# Editing a nanobody against YpeB

The target is the uncharacterized protein YpeB from Escherichia coli O157:H7.

Target sequence: MEKEQLIEIANTIMPFGKYKGRRLIDLPEEYLLWFARKDEFPAGKLGELMQITLLIKTEGLTQLVQPLKRPL

Starting nanobody, numbered sequentially along the chain: QWQLVESGGGLVQAGGSLRLSCTASGFTVSNYISAWYRQTAGNEREWVAFISPKGLTLYAKSVKGRFTISRDNAKNTVYLQMNSLKPEDTAVYYCATWSVSLSDFGEEHWGQGTPVTVSS

This is the structural model for those sequences.
């Protein structure tokens, strides 16, 4: 996990689905768990960042990512 | 001073198995997010697997079902069990840990790498 990926989950916008337009860090944990249970995370960078997001949320660390948000 | 040392790499035939080890010294590895990455020459390193302090395991799509990340807290060691190996798994494998404490949140630490070659 690289420092730049933390910045990315705070600032990357979900490009599809029920929560399109939200920052990845703002996706609900249960939504990310749905991808995990179905083995349906997107391929590539987006899927990797979504998994990092799930990791941060399940460890209760979301508040440590909030300061990395930049104005949209 | 903390240190991460990978071991267990080598040459193996396609379809074979290897177990990589990453032993931490100077800190308790179970308090960190731990990961395996891999890299081939001339390419960006690729994430392989995570294990969190709470025991959540996550895998890259290319290895899910074949690789298993685990941790032995008594040995302060993280493992990557690699089964059903393919030539495309050939890479240098790196162990990394990642701080979750408030004072140094997001700082990353890397081992030296252990080479894995999978021949056909």
């Amino acid at each position: 996990m690289e420092k730049e990926q933390l910045i990315e989950i705070a600032n990357t916008i979900m490009p599809f689905g029920k929560y399109k337009g939200r920052r990845l860090i703002d996706l609900p944990e249960e939504y990310l768990l749905w991808f995990a249970r179905k083995d349906e995370f997107p391929a590539g960078k987006l899927g990797e960042l979504m998994q990092i997001t799930l990791l941060i949320k399940t460890e209760g660390l979301t508040q440590l990512v909030q300061p990395l948000k930049r104005p949209l | 001073q903390w240190q991460l040392v990978e071991s267990g790499g080598g040459l193996v035939q396609a379809g074979g198995s290897l177990r990589l080890s990453c032993t931490a010294s100077g800190f308790t590895v179970s308090n960190y997010i731990s990961a395996w990455y891999r890299q081939t020459a001339g390419n960006e390193r690729e994430w392989v697997a995570f294990i969190s302090p709470k025991g959540l395991t996550l895998y890259a799509k290319s290895v899910k079902g074949r690789f298993t990340i685990s941790r032995d807290n008594a040995k302060n060691t993280v493992y990557l069990q690699m089964n059903s190996l393919k030539p495309e798994d050939t890479a240098v494998y790196y162990c990394a840990t990642w701080s979750v404490s408030l004072s140094d949140f997001g700082e990353e630490h890397w081992g030296q790498g252990t080479p894995v070659t999978v021949s056909s």

Structures and outcomes alike come from computation on modelled interfaces, not from experiments.

## 1. P53N/G106V

The binder's P53, in CDR2, rests against target E59, while G106, in CDR3, only grazes target K3. With both edits, computed binding goes down, and the starting design remains the parent. The variant cannot be placed reliably on the target, so its contacts are unknown. Losing a rigid proline or a flexible glycine could reshape either loop, but the effects cannot be separated.

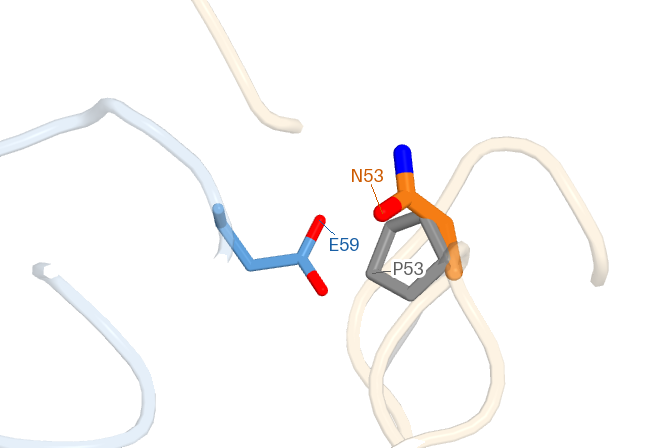
P53N beside target E59, with the old side chain in gray, the new one in orange and target residues in blue. In every panel, a dashed line is a polar contact in that particular model; the text counts only contacts that most of the models share.

## 2. V100T/E108P

Both edits fall in CDR3, where V100 lies against target L61 and E108 brushes target M1, E2 and K3. Predicted binding is much stronger, and this variant becomes the parent. Neither new residue holds a steady contact, but binder F105 now reaches target M1. Proline may steady the loop or relieve repulsion from target E2, and threonine may tolerate exposure better than valine. Neither edit can be credited alone.

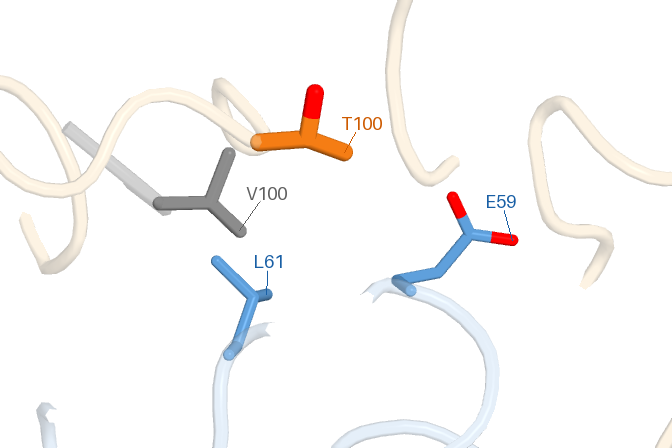
V100T with target E59 and L61.

## 3. T100L

The parent's T100 has no lasting contact with the target. Leucine here leaves computed binding about the same, so threonine stays. L100 does reach target L61, which suggests that a hydrophobic contact from this position adds little.

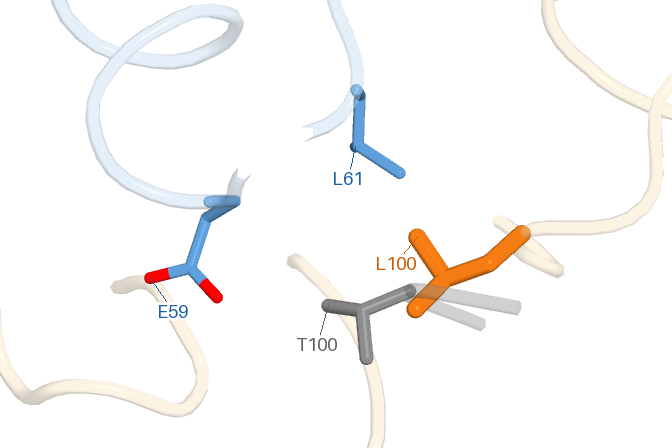
T100L with target E59 and L61.

## 4. S34M/P108S

Neither S34 in CDR1 nor P108 in CDR3 steadily touches the target. The double variant is predicted to bind far worse and is dropped. It has no dependable pose, so contacts cannot explain the loss. Methionine may crowd the nanobody's interior, serine may loosen CDR3, or both may contribute.

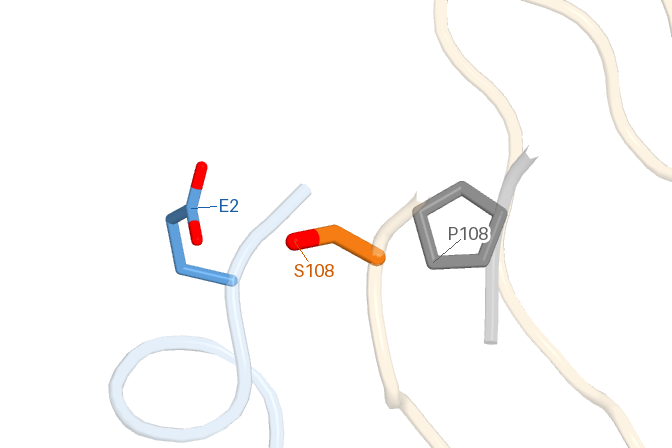
P108S near target E2.

## 5. Y59H

The binder's Y59, at the end of CDR2, makes only glancing contact with target Q51. The edit is expected to reduce affinity, and the parent stands. Histidine touches Q51 just as lightly, leaving the result unexplained by contacts. The tyrosine ring may help support the nanobody's own binding surface.

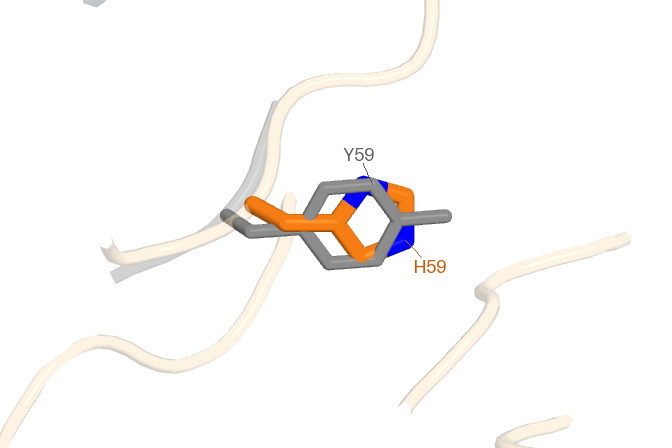
Y59H, with no target residue close enough to be drawn.

## 6. F105E

In CDR3, F105 nestles among target M1, L6, I56, L61 and L64. Computed binding goes down sharply with glutamate, so phenylalanine is kept. No reliable pose emerges. The likely reason is that the edit removes a large nonpolar ring from a hydrophobic pocket and offers instead a charge that is costly to bury.

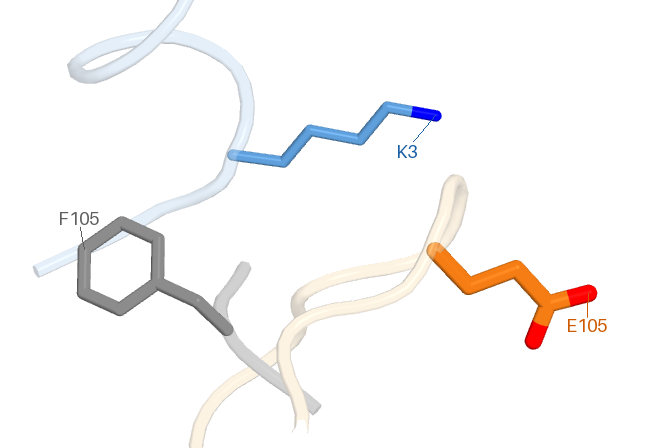
F105E near target K3, with the old binder laid onto the new pose.

## 7. S52N

The binder's S52, in CDR2, sits against target E59 and hydrogen-bonds to it. The asparagine variant is expected to be a much weaker binder and is set aside.

N52 bonds to both T58 and E59 of the target. Binder L58 also gains target L54 and L55, and binder T100 gains target L61. However, the backbone of binder K54 loses its bond to E59, while binder I33 and W47 part from target L55 and E48, respectively. The longer side chain probably shifts the fit, costing more than the added contacts return.

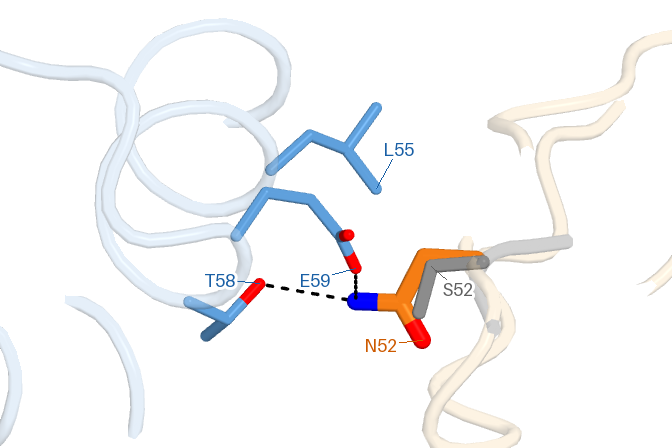
S52N with target L55, T58 and E59.

## 8. I33L

In CDR1, I33 leans on target L55. Although leucine has the same size and similar hydrophobicity, predicted binding is far weaker, and I33 stays. The variant's placement is too uncertain to give contacts. Moving the branch one carbon outward may spoil a close fit against the target helix.

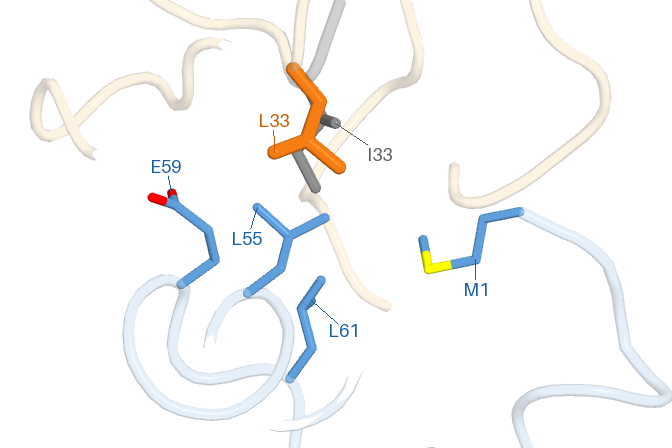
I33L among target M1, L55, E59 and L61.

## 9. S52T

This round returns to binder S52 and its hydrogen bond with target E59. Threonine is expected to enhance affinity, and the edit joins V100T/E108P in the parent. T52 keeps the bond and also touches target L55, as binder L58 now does. Threonine seems to hold its hydroxyl at serine's reach, which asparagine's longer amide cannot mimic, while adding a methyl group suited to the target leucine.

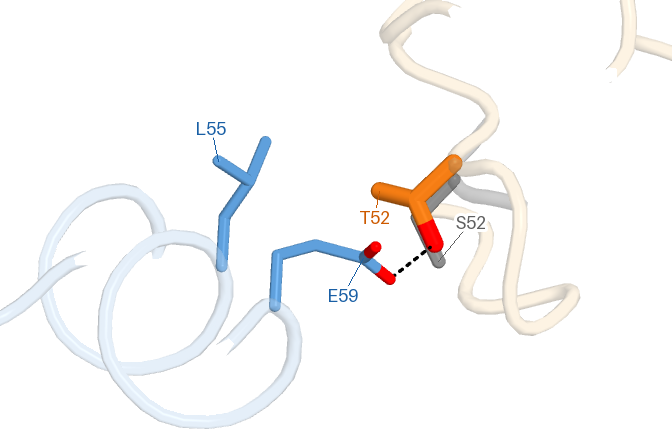
S52T with target L55 and E59.

## 10. L102V

In CDR3, L102 contacts target L61, Q63 and L64. Computed binding goes up slightly with valine, which is carried forward. V102 retains Q63 and L64 but gives up L61, and binder L58 slips off target L55. The contacts do not account for the small gain. A shorter, less flexible side chain may be cheaper to immobilize.

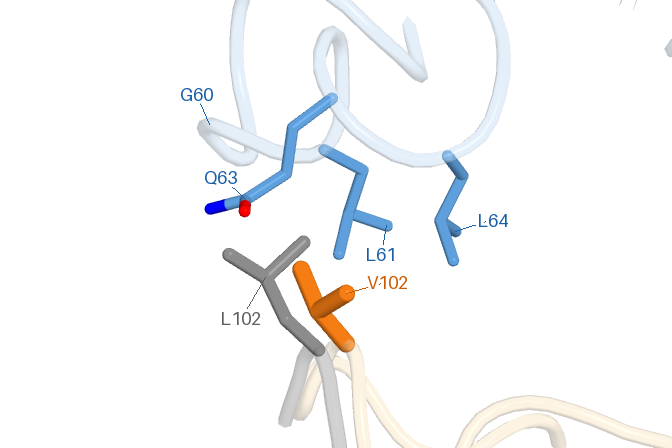
L102V with target G60, L61, Q63 and L64.

## 11. L58T

The binder's L58, in CDR2, lies along target Q51. With threonine the design is predicted to bind much worse, so the parent is unchanged.

T58 scarcely reaches Q51. Binder K54, L56 and K61 lose contact with target T58, L55 and A43, respectively, though only as close packing, while binder P53 meets target E59 and binder T100 meets target L61. Leucine's nonpolar length probably helps seat this side of the nanobody.

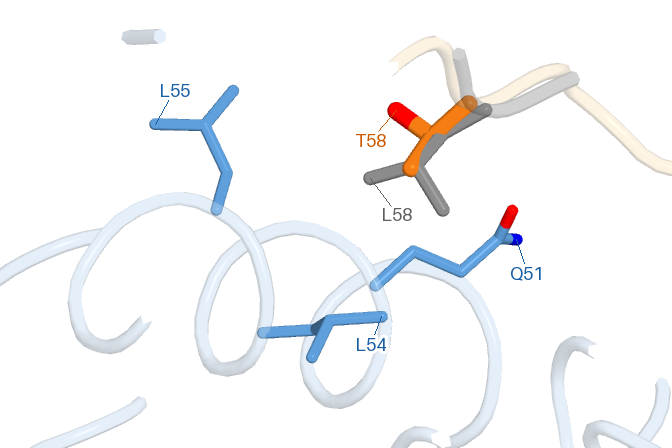
L58T with target Q51, L54 and L55.

## 12. G106F

In the parent, G106 of CDR3 makes no persistent target contact. Predicted binding is slightly weaker with phenylalanine, and glycine stays. The ring reaches target K3 and L6, and binder L58 regains target L55. In the framework, however, W47 loses target E48 and Q51, and K61 loses target A43. Bulk at one edge may tilt the binder away from the other.

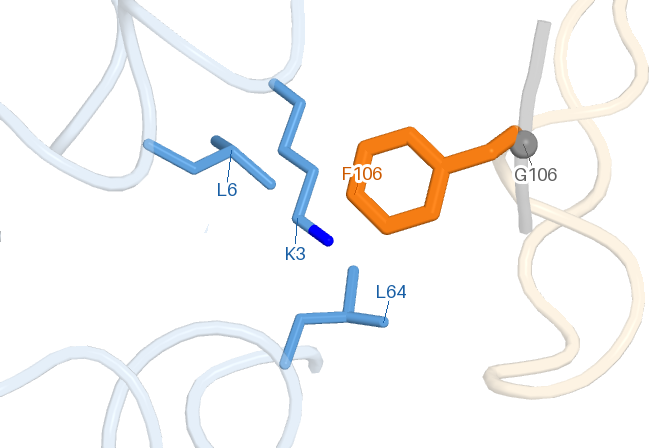
G106F with target K3, L6 and L64.

## 13. T52S/K54R

In CDR2, T52 touches target L55 and hydrogen-bonds to target E59. Nearby K54 rests against target T58 and E59, bonding to the backbone of T58 and, through its own backbone, to E59. The pair of edits is expected to reduce affinity and is not kept.

The hydrogen bonds survive, but S52 lacks the L55 contact and R54 no longer lies against T58. Binder I33, K61 and V102 lose target L55, A43 and L64, respectively, while binder P53, L58 and T100 gain target E59, L55 and L61. Looser packing is a plausible cause, though this round cannot assign it to either edit.

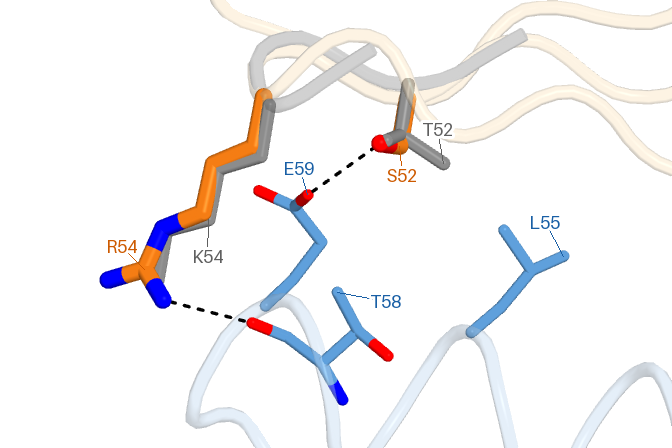
T52S/K54R with target L55, T58 and E59.

## 14. T52S

Here only binder T52 changes, the residue that touches target L55 and bonds to target E59. Computed binding goes down, and the parent keeps threonine. S52 holds the bond but loses L55, and binder K54 no longer lies against target T58. Binder P53, T100 and F105 gain target E59, L61 and I56, respectively. Serine is thus enough to cause a loss without K54R, which supports a useful role for threonine's methyl group.

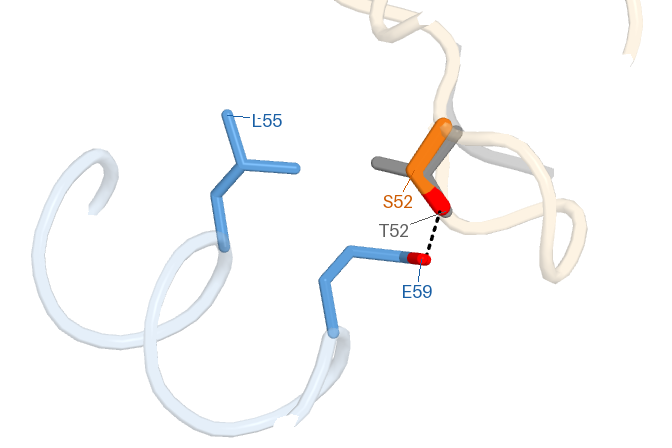
T52S with target L55 and E59.

## The final design and what the predictions favor

The best design is S52T/V100T/L102V/E108P. It is predicted to bind far better than the start, and its interface is modelled with confidence.

Final sequence: QWQLVESGGGLVQAGGSLRLSCTASGFTVSNYISAWYRQTAGNEREWVAFITPKGLTLYAKSVKGRFTISRDNAKNTVYLQMNSLKPEDTAVYYCATWSTSVSDFGEPHWGQGTPVTVSS

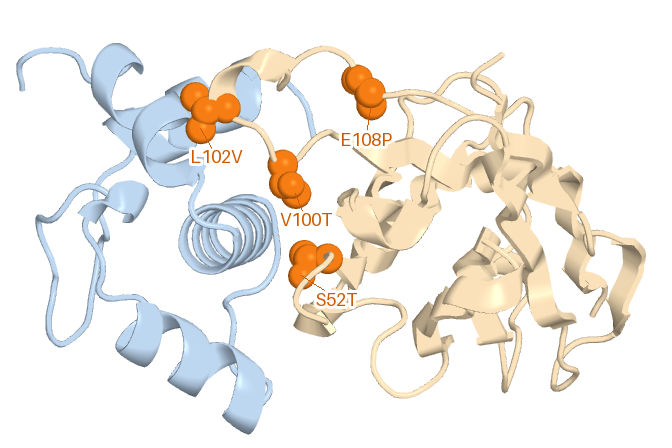
The whole final complex, with the target in pale blue, the binder in pale orange and side chains that differ from the start as orange spheres.

The predictions favor a binder that covers YpeB's hydrophobic surface with closely fitting side chains. In CDR3, aromatic F105 fills the space among target M1, L6, L61 and L64, and compact V102 meets target Q63 and L64. Binder I33, F50, T52 and L56 surround target L55, while L58 covers target Q51. Isoleucine is favored over leucine at binder position 33, and leucine over threonine at 58.

Polar contacts center on target E59, which bonds to binder T52 and the backbone of binder K54. Threonine is the best residue tried at 52, offering both a hydroxyl and a methyl group. Other contacts are modelled but untested: binder Y37 and W98 bond to the backbone of target M1, W47 covers target E48 and Q51, K61 bonds to the backbone of target F41, and K64 forms a salt bridge with target D39.

The predictions also favor keeping the binder's T100/P108 pair and Y59, despite their scant contact with the target. They argue against a negative charge at binder position 105, a longer amide at 52 and, more mildly, an aromatic ring at 106. An extra contact is best avoided when it comes at the expense of the fit elsewhere.